Side-chain replacements in a minibinder against a cold-shock protein

Target, a cold-shock protein from the Terrabacteria group: MSTGRVKWFDPEKGYGFIAQDNNGPDVFIHSSALAGRGYPSLDGDQRVSFDILQPGKGLHADNVQPL

Starting binder, 80 residues: GGLPKLTDEEIEEIVEETIEVIKELVELSEEDVEELKEQMRKGFRKNADKDNFAFEVEIDGRKFVIGYEQKNDLINVLLL

The predicted pose of the binder on its target:
């Protein structure tokens, strides 16, 4: 489990980036990673918890939840 | 912010790397590869001045989200 803040999220397209609290790389998020809550979008600076997946070089968020 | 704008040379390098990632997910004809590269060039050029961004590309009914985090040169590919 990781934590961070939403850097930006486009609710119409369903993707954005999270800035990690540990100052690691920004983490990509798609709306498909919003874990079972009816959240169509996240506002900037929203604190979140998430898991990190790394299918390639880039980091993807999974199981994203508001804090 | 304050990162340099991506150059055409950098965009070509990122496009070539990204197409190799997509090839690991789906089979592509040579024509499909060229079409996806052109879509990616447009997406990167439109966003070349941003710290991170994402855009969609599509081939043969398959849609991908391409994300890029410029500070760390990290490419994200998501097959929808």
């Amino acid at each position: 489990m990781s934590t961070g803040r939403v850097k930006w999220f486009d609710p119409e397209k369903g993707y954005g980036f999270i800035a990690q609290d540990n100052n690691g790389p920004d983490v990509f998020i798609h709306s498909s990673a919003l874990a079972g809550r009816g959240y169509p979008s996240l506002d900037g600076d929203q604190r979140v918890s998430f898991d990190i997946l790394q299918p390639g070089k880039g980091l993807h968020a999974d199981n994203v939840q508001p804090l | 912010g304050g990162l340099p704008k991506l150059t055409d040379e950098e965009i070509e390098e990122i496009v070539e790397e990204t197409i190799e990632v997509i090839k690991e997910l789906v089979e592509l004809s040579e024509e499909d590869v060229e079409e996806l590269k052109e879509q990616m060039r447009k997406g990167f050029r439109k966003n070349a001045d941003k710290d991170n961004f994402a855009f969609e590309v599509e081939i043969d009914g398959r849609k991908f989200v391409i994300g890029y985090e410029q500070k760390n040169d990290l490419i994200n590919v998501l097959l929808l």

The site was a strand surface carrying the target's aromatic W8, Y15, F17 and F28, along with K7, H30 and H60. Target loops bearing K13, N23 to D26, and K57 to L59 bordered it. The starting binder met this surface mainly through its own strands and loops. All structures and effects on binding below came from computation and are presumably reasonable estimates, not measurements.

1. Once F53I+E69Y was in place, the binder was predicted to hold the target more loosely than the starting baseline. Binder E69 had rested against target F17 and D26, whereas Y69 lay against P25 and D26. Binder F53 had only grazed target W8 and F17, and I53 grazed F17 alone. Removing the like-charge pairing with D26 thus brought no net benefit in this combination, and the baseline stayed.

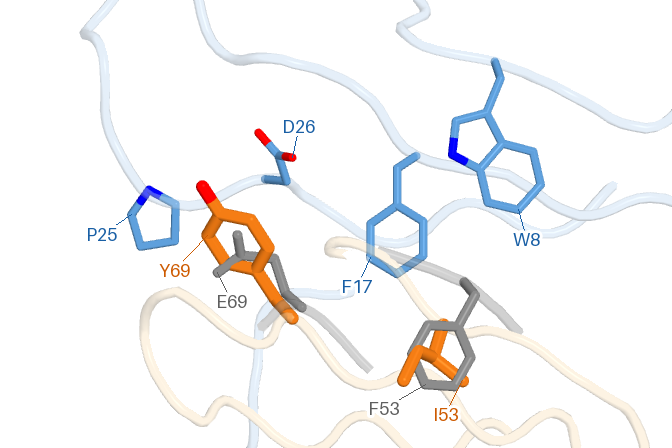
Binder replacements E69Y and F53I near target W8, F17, P25 and D26, with old side chains gray, new ones orange and target residues blue. Dashes in these pictures mark polar contacts in a single prediction; the text goes by what most predictions agree on, which may be fewer bonds.

2. N52T+L78F on the binder: predicted binding rose against the baseline. Binder T52 kept the asparagine's hydrogen bond to target W8 and its contact with F17, but leaned on D26 instead of hydrogen bonding to it. Binder F78 reached target H60 as well as F28 and H30, and binder D51 gained a salt bridge to target K7. Threonine suits a strand and phenylalanine an aromatic patch, so either could have helped. Both entered the baseline.

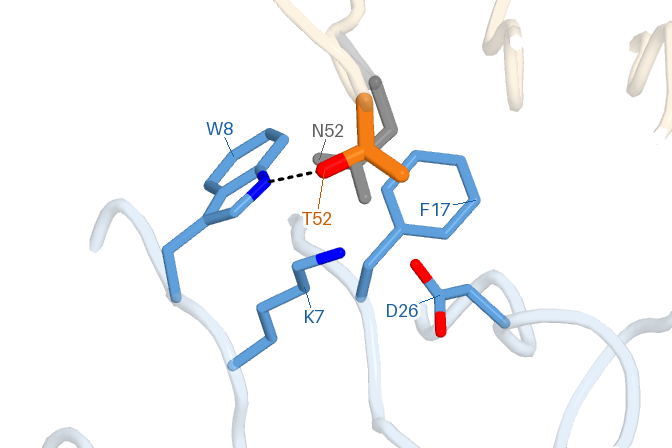
Binder N52T with target K7, W8, F17 and D26.

3. When we introduced F55M+E69R, we saw far looser predicted binding. Binder F55 had brushed target Y15, and binder E69 had lain against target D26. Arginine might seem a natural partner for that aspartate, but the complex could not be placed reliably, leaving no new contacts to explain the result. Neither replacement was kept.

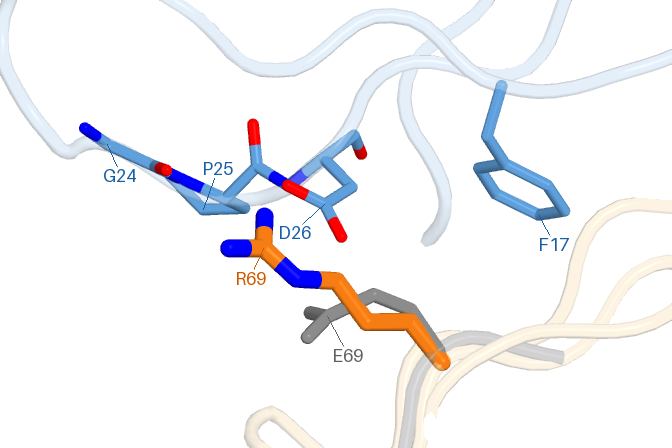
Binder E69R, laid onto the earlier design's pose, with target F17, G24, P25 and D26.

4. D73N+F78L: essentially no change in predicted binding. Binder loop position 73 made no lasting target contact with either side chain. The return to leucine at binder position 78 gave up target H60 but preserved F28 and H30. This suggested that N52T mattered more than L78F in design 2, provided D73N was not masking a loss. The baseline retained D73 and F78.

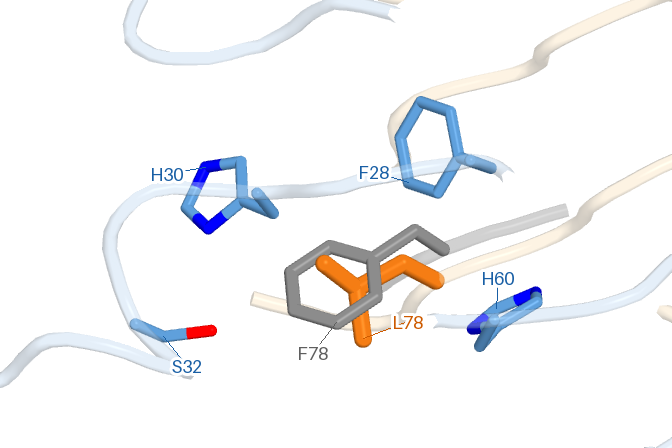
Binder F78L with target F28, H30, S32 and H60.

5. Once D51A+E69R was made, the binder was expected to bind far more loosely, and the pair was dropped. Alanine removed the binder carboxylate that had paired with target K7, while arginine again replaced the glutamate beside target D26. No dependable arrangement emerged. The resemblance to design 3 cast suspicion on E69R, although neither design tested it alone.

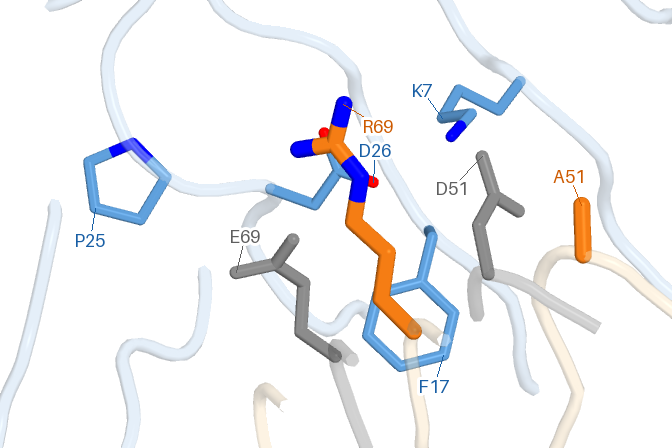
Binder E69R and D51A with target K7, F17, P25 and D26.

6. V65D+N72I on the binder: computed binding fell far below the baseline, which stood. Binder V65, on the second strand, had nestled against target Y15 and F28, and binder loop residue N72 against target P25. The variant's docking was too uncertain to read. Burying a charge against aromatic rings is costly and was a plausible cause.

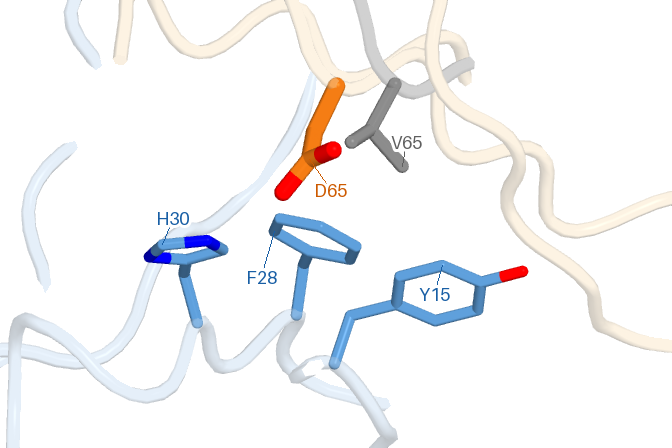
Binder V65D with target Y15, F28 and H30.

7. When we introduced E17I+A54Y+N72L, modelled binding loosened. Binder I17, in the first helix, lost the glutamate's salt bridge to target K57, while binder L72 stayed on target P25. Binder A54 had sat against target Y15, but Y54 met F17 and hydrogen bonded to D26 in a shifted pose. Although new contacts formed elsewhere, binder D51 and T52 lost their bonds to target K7 and W8. The bulky tyrosine may have forced the shift. The baseline was unchanged.

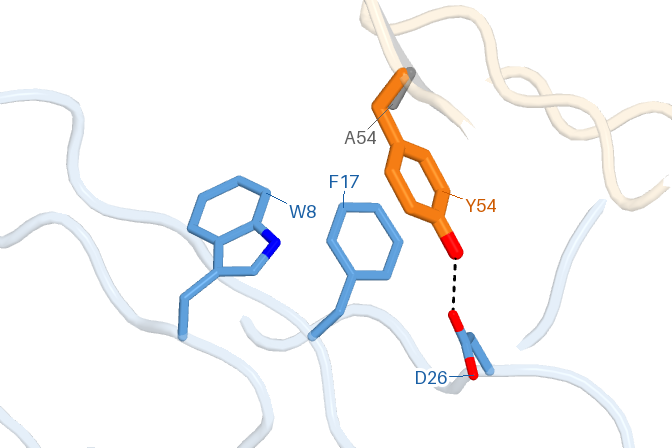
Binder A54Y, with the old binder laid onto the new pose, near target W8, F17 and D26.

8. A54K+E56L: a much worse binder by prediction, and not carried forward. Both original residues, on the binder's first strand, had lain against target Y15. The variant had no trustworthy placement. A long, charged lysine may have fitted poorly where alanine had been, but losing the glutamate could also have mattered.

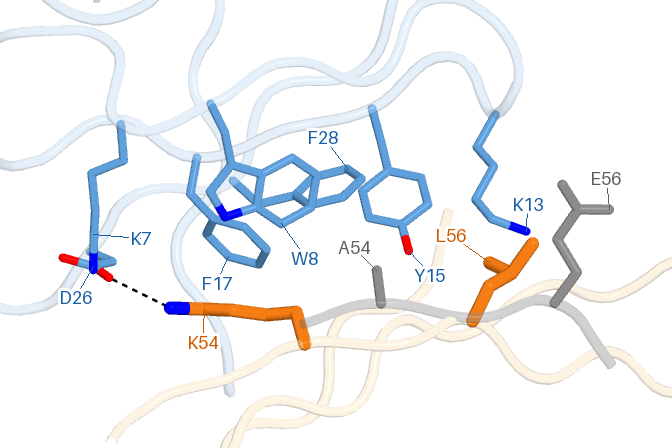
Binder A54K and E56L with target K7, W8, K13, Y15, F17, D26 and F28.

9. Once V65I+N76P was in place, the binder was predicted to bind far more tightly. Binder I65 offered a slightly larger hydrocarbon surface to the same target Y15 and F28. Binder P76 gave up the asparagine's hydrogen bonds to target H60 and the L59 backbone, kept contact with F28, G58 and H60, and added F17. Elsewhere, binder V21 met target K57 as binder E17 lost its salt bridge there, and binder E56 paired with target K13. Better nonpolar fit and a stiffer loop may have outweighed the lost polar bonds. The pair joined the baseline.

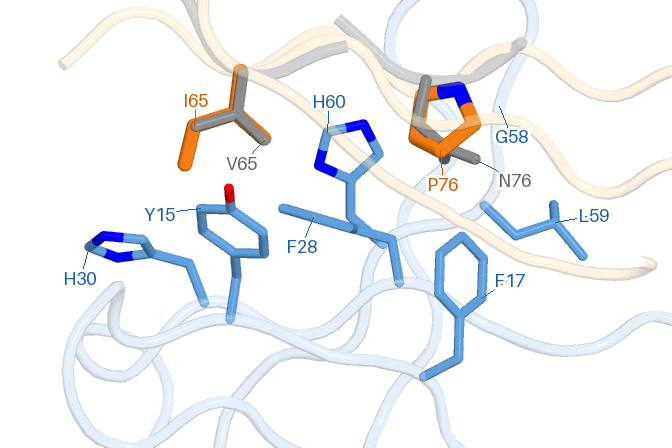
Binder N76P and V65I with target Y15, F17, F28, H30, G58, L59 and H60.

10. L74A+P76L on the binder: predicted binding dropped steeply from the baseline. Binder L74 had touched target P25 and L59, which alanine no longer reached. Binder L76 retained target F28, G58 and H60 but lost F17. Reduced packing, a more flexible loop or both could have been responsible, and L74 and P76 were retained.

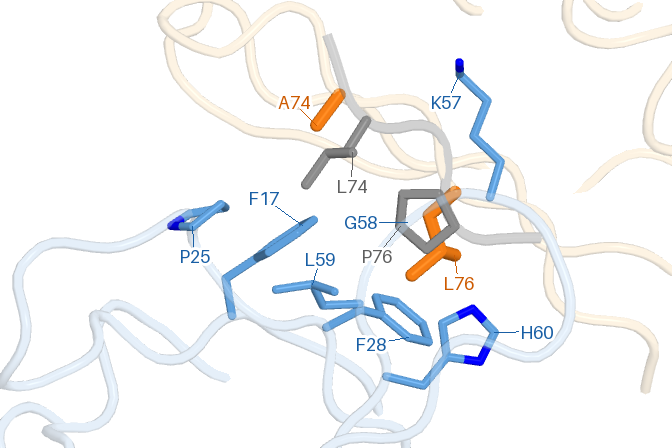
Binder P76L and L74A with target F17, P25, F28 and K57 to H60.

11. When we introduced F55L+I65E, computed binding became much looser. Binder position 55 only skimmed target Y15 before and after. Binder E65 stayed on target Y15 and hydrogen bonded to H30 but left F28, as did binder F78. As in design 6, an acid at position 65 seemed ill suited to the aromatic patch, even with a polar partner. The pair was discarded.

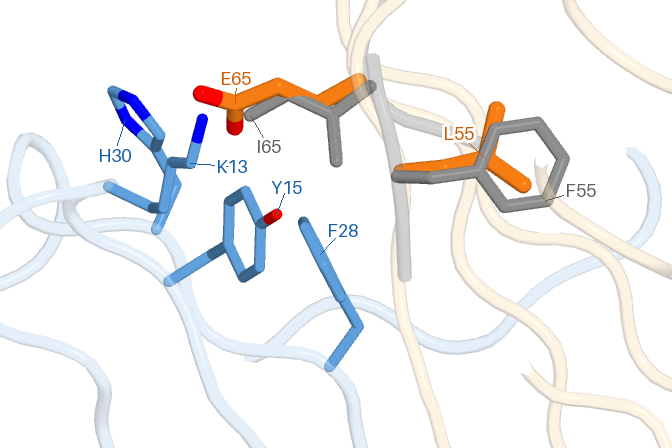
Binder I65E and F55L with target K13, Y15, F28 and H30.

12. E56F+E69W: a far worse binder in the prediction, so the baseline held. Binder E56 had formed a salt bridge with target K13 and a hydrogen bond with Y15, while binder E69 had fitted against target F17, P25 and D26. The variant gave no credible complex. Large rings could not supply the same polar bonds and may have crowded the interface.

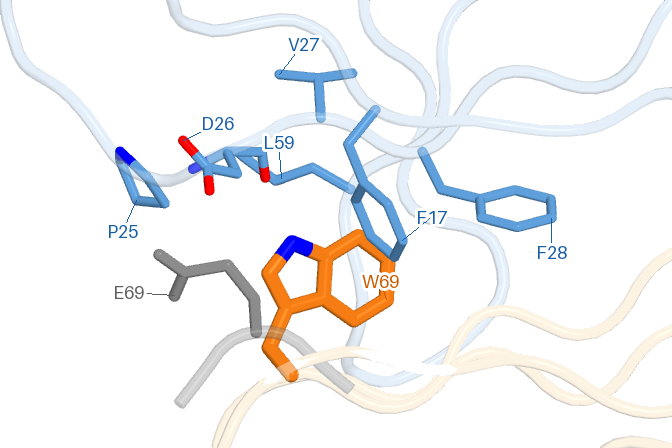
Binder E69W with target F17, P25, D26, V27, F28 and L59.

13. Once E9K+L80Q was made, the binder was expected to bind about as before. Binder position 9, in the first helix, had no persistent target contact with either charge. The binder's terminal L80 had rested on target H30, which Q80 only brushed, so that contact appeared dispensable. The baseline was left as it was.

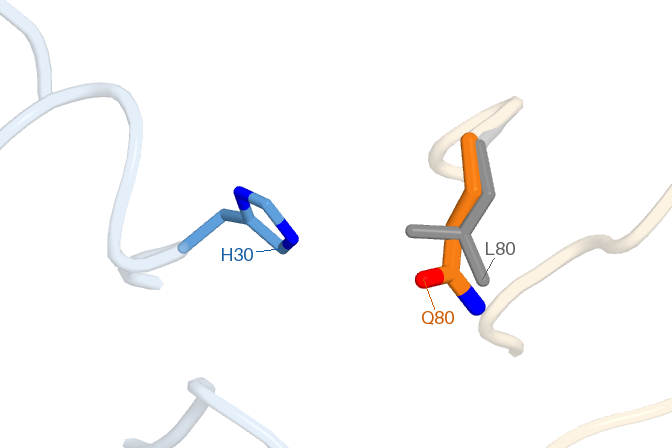
Binder L80Q with target H30.

14. K71R+D73N+L80Q on the binder: modelled binding rose above the baseline. Binder K71 had scarcely reached target N23, whereas R71 formed a salt bridge with D26 and a hydrogen bond to the G24 backbone. Binder E69 also gained a hydrogen bond to the target D26 backbone. Binder N73 and Q80 made no stable target contact, so arginine, whose guanidinium can serve several acceptors, was the likeliest contributor, though it was not tested alone. All three were carried forward.

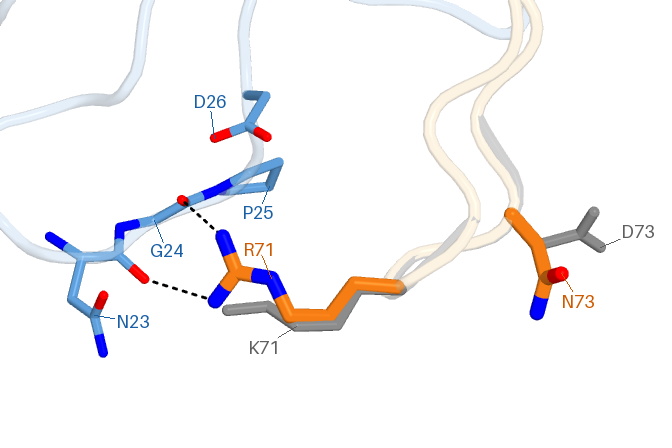
Binder K71R and D73N with target N23, G24, P25 and D26.

15. When we introduced E56I+E69R, predicted binding weakened greatly, and the baseline stayed. Isoleucine could not make binder E56's hydrogen bond to target Y15, and arginine replaced the glutamate that touched target F17 and P25 and bonded to the D26 backbone. As with the earlier E69R designs, the binder's position on the target remained unresolved.

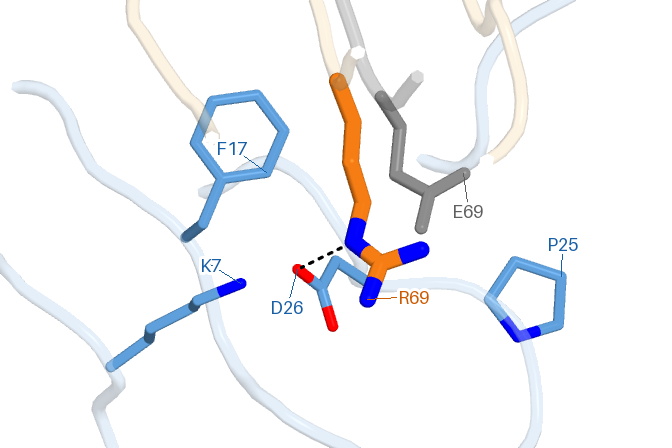
Binder E69R with target K7, F17, P25 and D26.

16. A54F+E69V: a much poorer predicted binder, also set aside. Phenylalanine added bulk where binder A54 had met target Y15, and valine lacked the reach and polar tip with which binder E69 had engaged the target D26 backbone. Either might have been harmful, but there was no reliable structure to distinguish them.

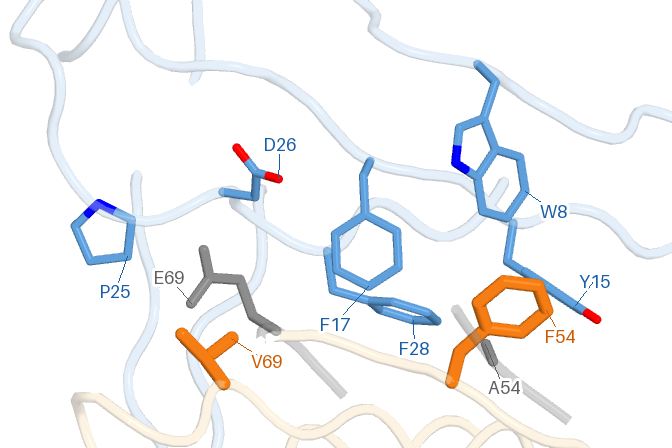
Binder A54F and E69V with target W8, Y15, F17, P25, D26 and F28.

17. Once E17Y+R71Y was in place, the binder was computed to bind far more loosely. Binder Y17 kept the contact with target K57 and added a hydrogen bond to its backbone. Binder Y71, however, lost the arginine's bonds to target G24 and D26. Binder E69 also left target F17 and P25, and binder V21 left target K57. These losses probably outweighed the new bond, and the pair was not kept.

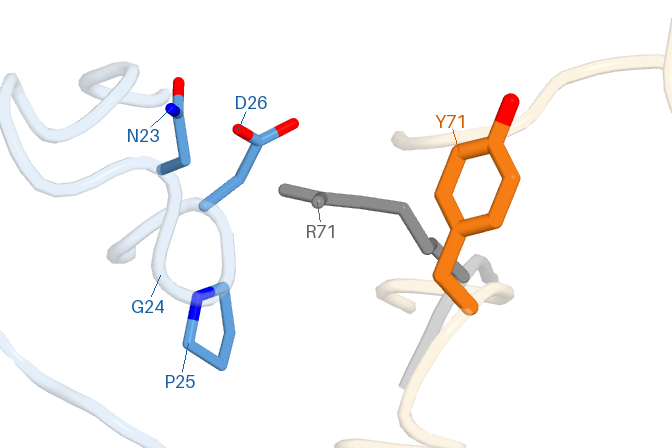
Binder R71Y with target N23, G24, P25 and D26.

18. V21W+I65W on the binder: predicted binding fell sharply against the baseline. Binder V21 had touched target K57, whereas W21 met P55 and G56. Binder W65 lay on target K13 and Y15 instead of Y15 and F28, and binder E56 lost its hold on Y15. Tryptophan may have been too large for the space isoleucine filled. Neither replacement was retained.

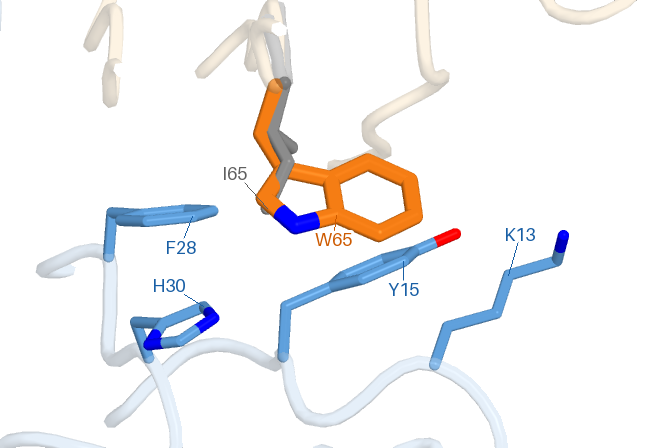
Binder I65W with target K13, Y15, F28 and H30.

The best overall was design 14, which carried N52T+V65I+K71R+D73N+N76P+L78F+L80Q. It had a confidently modelled interface and was predicted to bind far better than the starting binder.

Final binder: GGLPKLTDEEIEEIVEETIEVIKELVELSEEDVEELKEQMRKGFRKNADKDTFAFEVEIDGRKFIIGYEQRNNLIPVFLQ

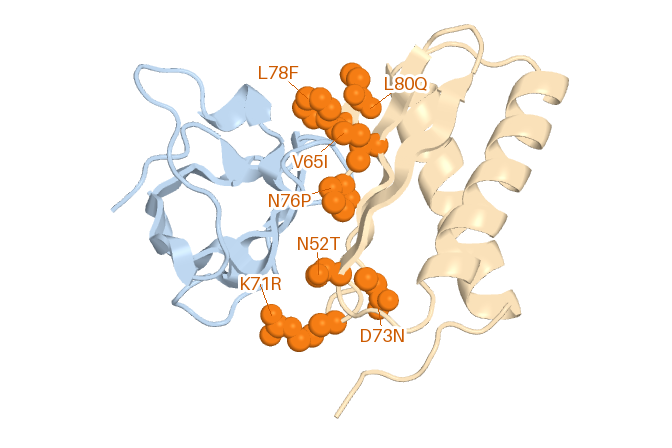
The whole final complex, with the target pale blue, the binder pale orange and side chains that differ from the start as orange spheres.

The predictions favored a binder that covered the target's aromatic face with mostly compact side chains: T52 at target W8 and F17, A54 at Y15, I65 across Y15 and F28, and P76 against F17, F28, G58 and H60. Binder L74 extended this cover to target P25 and L59, and either phenylalanine or leucine appeared to serve at binder position 78. Around this core they favored polar partners, with binder D51 at target K7, binder E56 at target Y15, and binder E69 and R71 on the target's G24 to D26 loop. Binder positions 9, 73 and 80 seemed tolerant of the replacements tried.

The predictions disfavored designs with an acid or tryptophan at binder position 65, a large residue at 54, a hydrophobic residue at 56, tyrosine at 71, or the joint loss of L74 and P76. Every design that replaced binder E69 fared worse, despite that residue's closeness to the like-charged target D26. Because replacements came in combinations, these preferences remained inferences, but together they favored a close nonpolar fit with polar bonds at its rim over added bulk.